User: How can a small binder cover a patch of oily side chains bordered by charges and a loop rich in polar groups? That is the problem posed by this S24 family peptidase from Klebsiella.

Target: MNTGGEHEAKVQSRNSASDTFRVDVLDLTVSAGPGIINNEFIEVLRSVEYSESDARQMFNGRKADQIRIINVRGDSMSGTIEPGDLLFVDISVQRFDGDGIYAFLYDETAHVKRLQMMKDKLIVISDNKTYVPWEPIEKDEMNRVFVFGKVIGSMPQTYRKHG

Starting minibinder: QNVFQFKLPKSALLILLMLFGREARKEVKEIYKKDPNAEAEISRDGKEIIVTSKGEKYLFKRN

Structure prediction before any mutation:
């Protein structure tokens, strides 16, 4: 059988750093609660441009193509991340790289939780303490976890009309 | 050599494509549009996806 048909998509282009700092907002929601299965291809809803000064403060020197903005539902991270917040996710982080808040797949469902490493177990923590932490994920079960980013910030969506 | 190991359910593929650039996402979407039964595998480091459709393999890489 033939195997000659191989196609390669090259490294994705990025916005010029000297022009604008443009971050994509995706129609993806992660859950601070029961996981969410995504059945549709993810589309870019819009892009947000930041000044160089704002980007430096908000993203600590990260490049725009490292960052995606996504949505969150559920209240298990309340006190830290509220339902409906925008999440700023550093997608260059594909593995646990220290205690923090991560966006990850567990099997087929997308989650946002605080992760801690305890020797050889991954501890999944809800910042809303009315929720019980998950059972620790053992070393031999870590292949069920796929980190797709580290949450570097969040922003509430609040609008107040004054005119 | 690194591209194999984990077959992806479609739901996981759709999320993991957010890690790839717009062109890769568009190309994978077109493959699945033409062949809803396409299959995908991801490398252990998450940096390579192979989509197999009708015997053809399409390799997608990211930084």
């Amino acid at each position: 059988m033939n195997t000659g048909g191989e196609h390669e998509a090259k490294v994705q282009s990025r916005n010029s750093a000297s022009d604008t700092f443009r971050v994509d907002v995706l129609d993806l929601t992660v859950s601070a609660g029961p996981g969410i299965i995504n059945n549709e291809f993810i589309e870019v809803l819009r892009s947000v441009e930041y000044s160089e000064s704002d980007a430096r403060q908000m993203f600590n020197g990260r490049k725009a193509d490292q960052i995606r903005i996504i949505n969150v539902r559920g209240d298990s991270m309340s006190g830290t991340i509220e339902p409906g917040d925008l999440l700023f996710v550093d997608i260059s982080v594909q593995r646990f790289d220290g205690d923090g808040i991560y966006a990850f797949l567990y099997d087929e469902t997308a989650h946002v939780k605080r992760l801690q490493m305890m020797k050889d177990k991954l501890i999944v923590i809800s910042d809303n303490k009315t929720y019980v932490p998950w059972e620790p994920i053992e070393k031999d079960e870590m292949n069920r976890v796929f980190v797709f980013g580290k949450v570097i910030g969040s922003m509430p969506q609040t609008y107040r009309k004054h005119g | 050599q690194n591209v194999f190991q984990f077959k992806l359910p479609k739901s996981a593929l759709l999320i993991l494509l957010m890690l790839f650039g717009r062109e890769a996402r568009k190309e994978v979407k077109e493959i699945y549009k033409k062949d809803p039964n396409a299959e995908a595998e991801i490398s252990r480091d998450g940096k390579e996806i192979i989509v197999t459709s009708k015997g053809e393999k399409y390799l997608f890489k990211r930084n």

Expert: It has to bury nonpolar surface while leaving polar groups with partners. All structures and binding outcomes here are computed from modelled interfaces, not measured. Initially, the binder's first helix lies across the target's Leu28, Leu105 and Phe148, and its first two helices both touch target Phe41. Each mutant is compared with the parent sequence, the best design so far.

User: What happens with M18E, G46W and E56T together?

Expert: The mutant ranks lower, with no reliable placement on the target. Binder Met18 in the first helix lies against target Leu26, Leu28, Arg68 and Phe148, whereas the other two positions only graze the target. A carboxylate probably suits that oily pocket poorly, though no replacement is isolated.

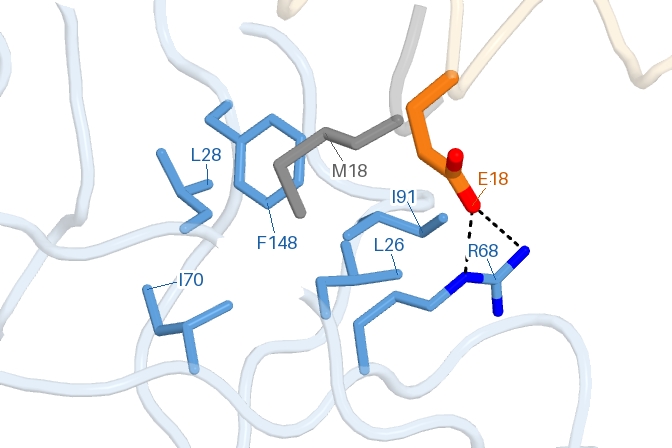
M18E beside target Leu26, Leu28, Arg68 and Phe148, with the old side chain gray, the new one orange and target residues blue. Dashes in these pictures mark polar contacts in a single prediction; some don't hold up in repeat predictions, and the text doesn't count them.

User: What about L14N, in the same helix?

Expert: The calculation favors it, and it becomes the parent sequence. Binder Leu14 simply rests against the target's loop at Asn39, Glu40 and Phe41. Asn14 stays against that loop and adds hydrogen bonds to the backbone of Asn38, Asn39 and Glu40. Its amide likely satisfies backbone groups that leucine can only cover.

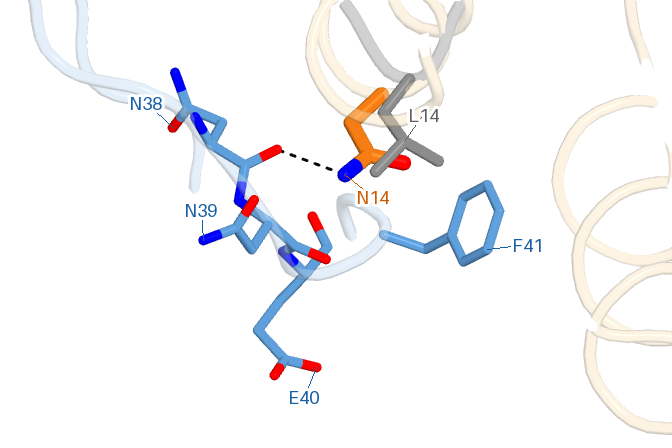
L14N with target Asn38, Asn39, Glu40 and Phe41.

User: And S11K, near the start of that helix?

Expert: It ranks lower. Binder Ser11 touches target Ile37 and hydrogen-bonds to Glu108. Lysine keeps only the Ile37 contact, and the binder shifts. Placing a positive charge near a glutamate does not guarantee a salt bridge.

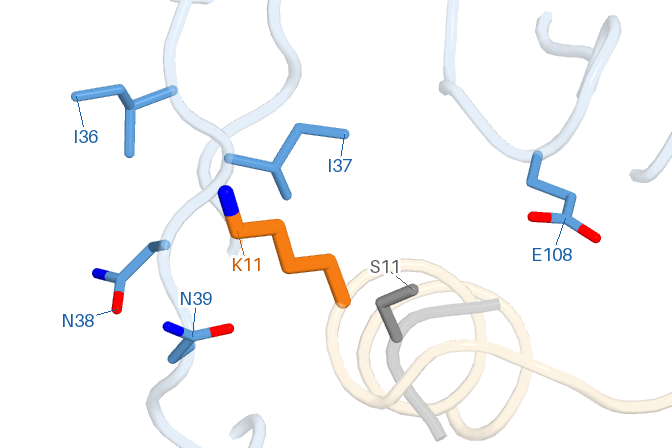
S11K with target Ile37, Asn38, Asn39 and Glu108.

User: How do I15A, M18E and K29T fare?

Expert: They are strongly disfavored, and the binding geometry becomes uncertain. In the parent sequence, Ile15 nestles among target Leu28, Leu105 and Phe148, Met18 sits alongside, and Lys29 in the second helix forms a salt bridge with target Glu43. Lost bulk, buried charge and a missing ion pair could all contribute.

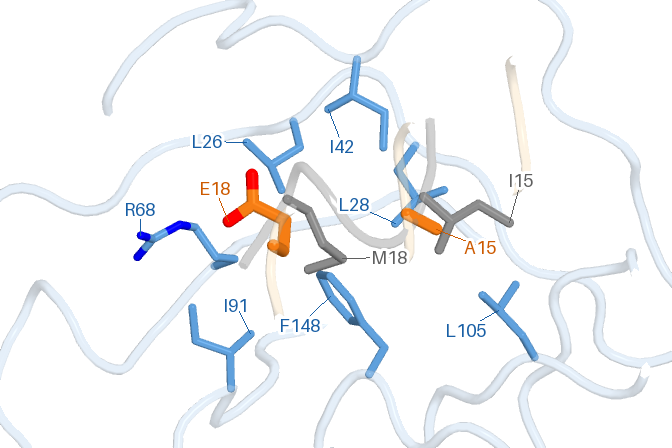
M18E and I15A with target Leu28, Arg68, Leu105 and Phe148.

User: Suppose M18E comes with F20N and D45N.

Expert: This ranks lower, with no dependable binding arrangement. The binder's loop residues Phe20 and Asp45 only brush target Arg68 and Gln94, respectively. Glutamate in place of the well-packed Met18 is again a suspect, but the loop replacements may matter too.

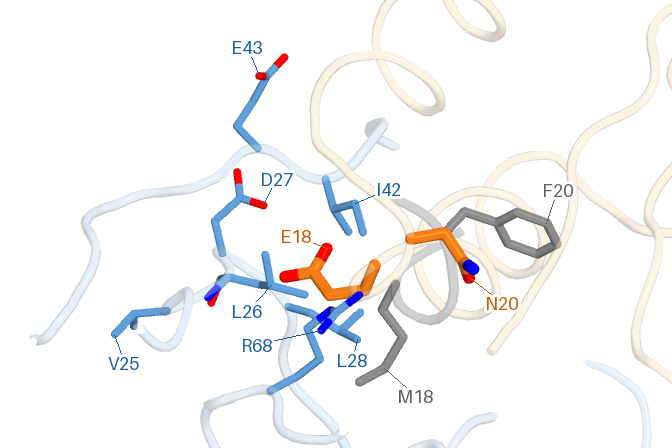
M18E and F20N, overlaid on the parent's pose, with target Leu26, Leu28 and Arg68.

User: What do Q5F and L19V do?

Expert: The calculation disfavors the pair. Binder position 5, in a loop, has no lasting target contact as either residue. Leu19 in the first helix reaches target Ile91 and Phe148, but valine reaches only Ile91, suggesting it is too short.

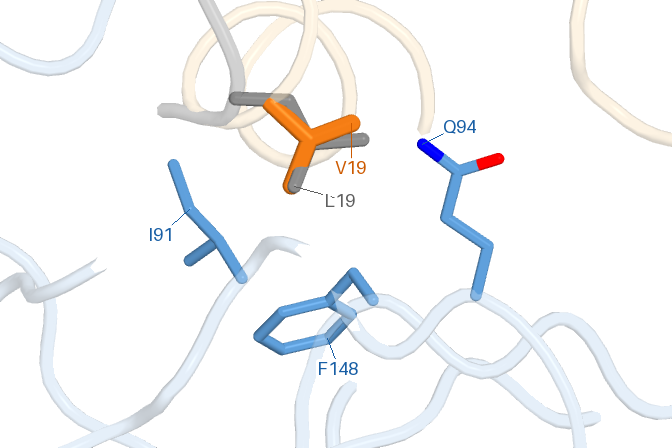
L19V with target Ile91, Gln94 and Phe148.

User: How about tyrosines, with N14Y and D45Y?

Expert: The mutant ranks lower. Binder Tyr14 lies against the target's Asn39, Glu40 and Phe41 but lacks asparagine's hydrogen bonds to the backbone, while Tyr45 merely skims target Gln94 and Arg95. Those missing bonds are a plausible cause, consistent with asparagine outranking leucine.

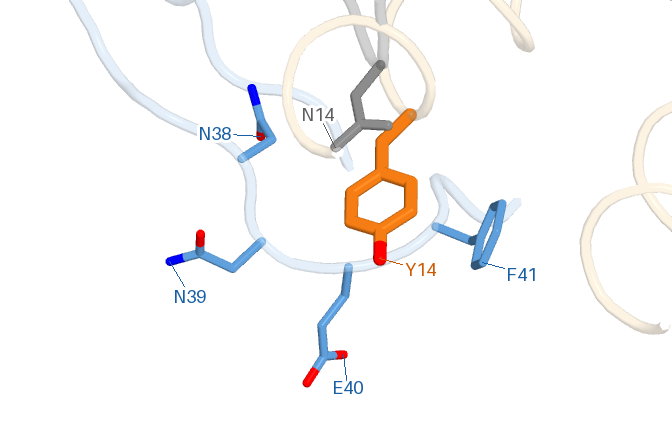
N14Y with target Asn38, Asn39, Glu40 and Phe41.

User: What does S43T do in a binder loop?

Expert: It ranks higher and is carried forward. Serine and threonine both make only glancing contact with target Phe146. Elsewhere, binder Phe20 gains a backbone hydrogen bond to target Arg68, and binder Asn14 stops resting against Asn38. Any benefit seems indirect.

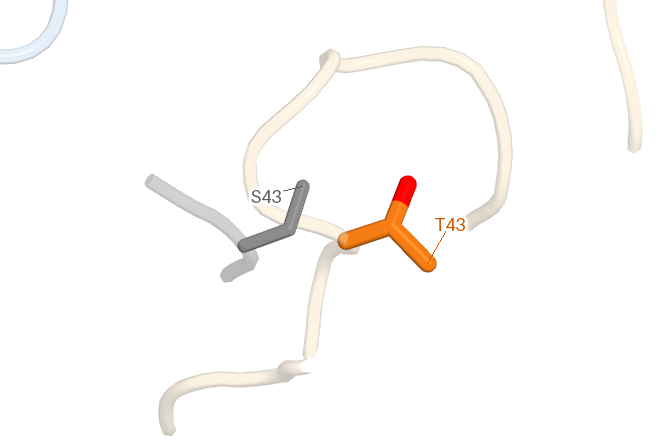
S43T, with no target residue near enough to draw.

User: And K29A on its own?

Expert: It ranks far lower. Alanine still touches target Phe41, but the lysine's salt bridge to target Glu43 disappears, as does the one between binder Arg22 and target Asp24. The long, positive side chain probably helps hold the second helix in place.

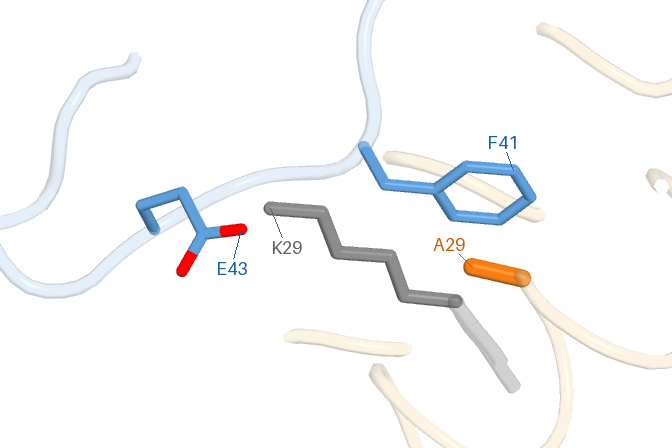
K29A with target Phe41 and Glu43.

User: What about I42L, K57R and L59R, in the binder's strands?

Expert: The calculation strongly disfavors them. Binder position 42 touches target Phe146 either way. Binder Lys57 and Leu59 pair backbone to backbone with the target's N-terminal stretch around His7, and neither arginine keeps a stable contact. Losing that pairing may contribute, although the replacements cannot be separated.

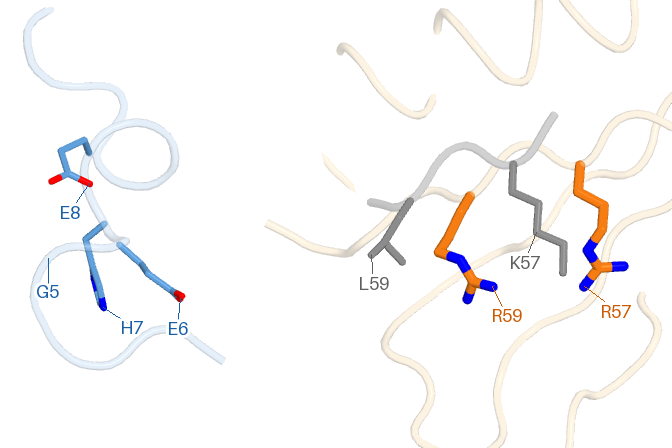
L59R and K57R with target Gly5, Glu6, His7 and Glu8.

User: How do M18I and I50L compare?

Expert: They rank higher, and both enter the parent sequence. Binder Ile18 keeps methionine's contact with target Phe148 and its backbone hydrogen bond to Arg68, while trading side-chain contacts with target Leu28 and Arg68 for Leu26 and Ile42. A branched hydrocarbon plausibly suits this pocket. Binder position 50, in a strand, stays off the interface, but could still act through the fold.

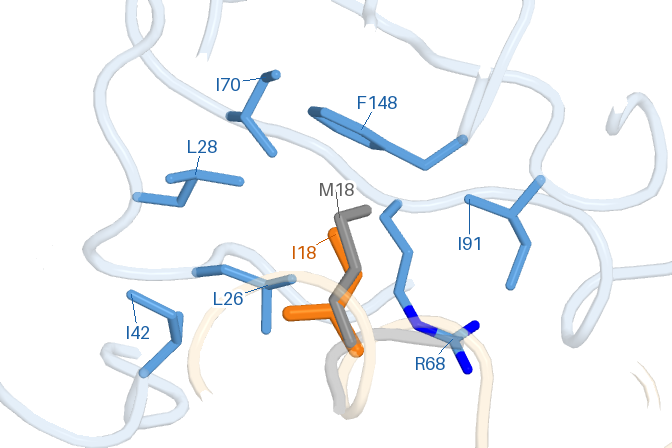
M18I with target Leu26, Leu28, Ile42, Arg68 and Phe148.

User: What happens with A12D, E23N and E56Y?

Expert: They rank much lower, and no trustworthy complex emerges. Binder Ala12 in the first helix lightly touches target Leu105, while Glu23 and Glu56 have no consistent partner. Aspartate might be unwelcome between that leucine and the target's negative Glu108, but this is conjecture.

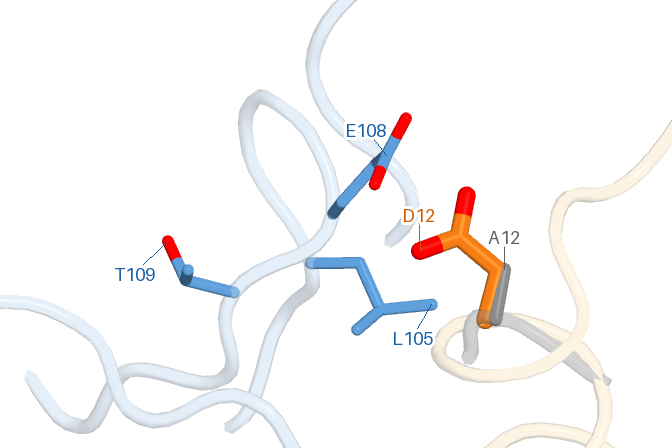
A12D with target Leu105, Glu108 and Thr109.

User: And Q1S, at the binder's N-terminus?

Expert: The ranking is essentially unchanged, so the parent sequence stays. Neither glutamine nor serine engages the target persistently.

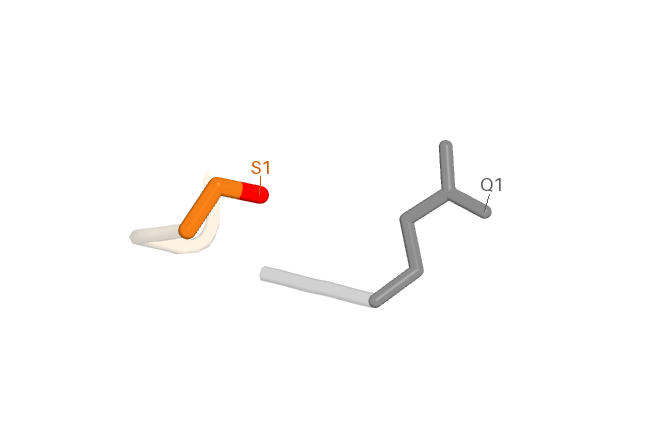
Q1S, with the parent overlaid on the new pose and no target residue near enough to draw.

User: What if S11K is combined with L17V and K26E?

Expert: This mutant is favored, and all three replacements are kept. Binder Lys11 gives up serine's hydrogen bond but lies against target Ile37 and Glu108. Val17 in the first helix retains leucine's contact with target Phe41 and adds target Ile42, whose backbone now hydrogen-bonds to that of binder Asn14. Glu26 in the second helix replaces a lysine that had no regular partner and sits near target Glu43, a potential repulsion. A closer fit along the target's loop may outweigh that. Since S11K alone ranked lower in an earlier parent, context appears to matter.

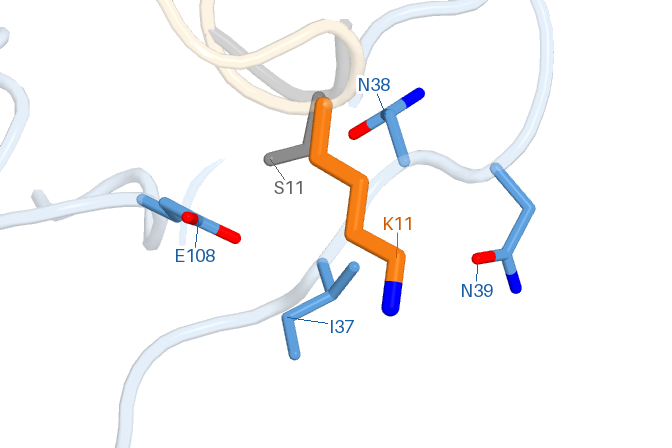
S11K with target Ile37, Asn38, Asn39 and Glu108.

User: What does D45N do by itself?

Expert: It is heavily disfavored by the calculation. Both side chains only brush target Gln94, so local contacts do not explain this. Elsewhere, binder Val17, Ile18 and Arg22 lose contacts with target Ile42, Arg68 and Val44, respectively. Perhaps the aspartate supports the binder's own shape.

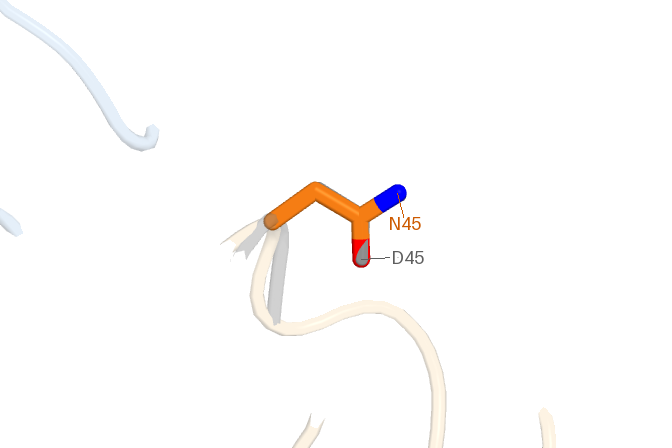
D45N, with no target residue near enough to draw.

User: How about I18Q, L19V and R22G?

Expert: They rank far lower, with no credible docked structure. In the parent sequence, Ile18 and Leu19 both meet target Phe148, while Arg22 in the second helix forms a salt bridge with target Asp24 and a hydrogen bond with Ser47. Added polarity, shorter reach and a helix-weakening glycine could each be costly.

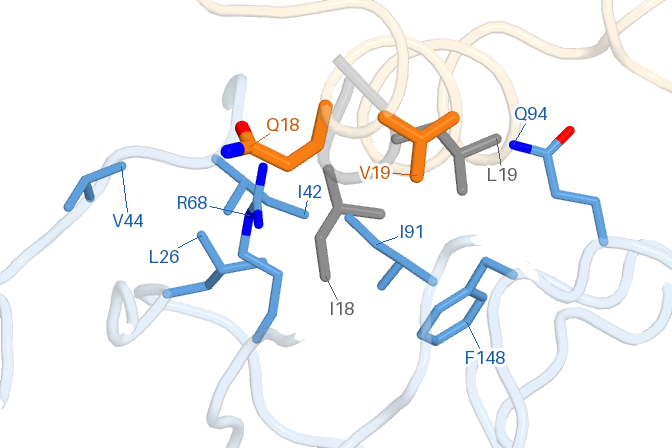
I18Q and L19V with target Leu26, Ile42, Ile91 and Phe148.

User: And Q1S together with D45N?

Expert: The pair ranks lower. Binder position 1 remains free and position 45 still grazes target Gln94, but binder Arg22 loses its contacts with target Asp24, Val44 and Ser47. Given how each replacement fares alone, D45N is the likelier cause.

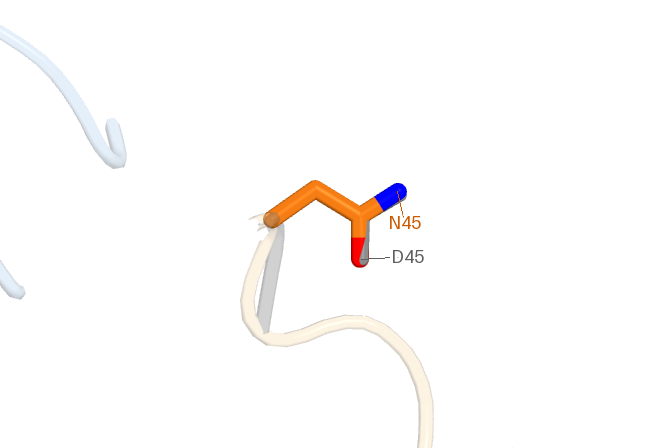
D45N, with the parent overlaid on the new pose and no target residue near enough to draw.

User: Which design ranks highest overall?

Expert: The one carrying S11K, L14N, L17V, M18I, K26E, S43T and I50L. It ranks far above the start, and its interface is predicted with confidence.

Final sequence: QNVFQFKLPKKALNILVILFGREAREEVKEIYKKDPNAEAEITRDGKEILVTSKGEKYLFKRN

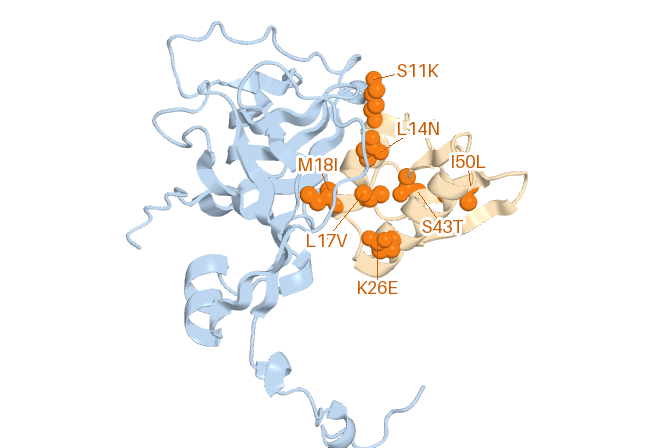
The final complex, with the target pale blue, the binder pale orange and side chains that differ from the start as orange spheres.

User: So what does this target want from a binder?

Expert: The predictions favor a helix with aliphatic side chains at binder positions 15, 16, 18 and 19, covering target Leu26, Leu28, Ile91, Leu105, Phe146 and Phe148. At binder position 14 they favor asparagine, whose amide can bond to the backbone of the target loop around Asn38. Target Phe41 is enclosed by binder residues including Val17, Val28 and Tyr32. At the rim, the favored design pairs binder Lys29 with target Glu43, and binder Arg22 and Arg25 with target Asp24.

The calculations argue most directly against trimming binder Lys29 or replacing Asp45 with asparagine, even though that aspartate hardly meets the target. On evidence from combined replacements, they also discourage glutamate or glutamine at binder position 18, smaller side chains at 15 and 19, and tyrosine at 14.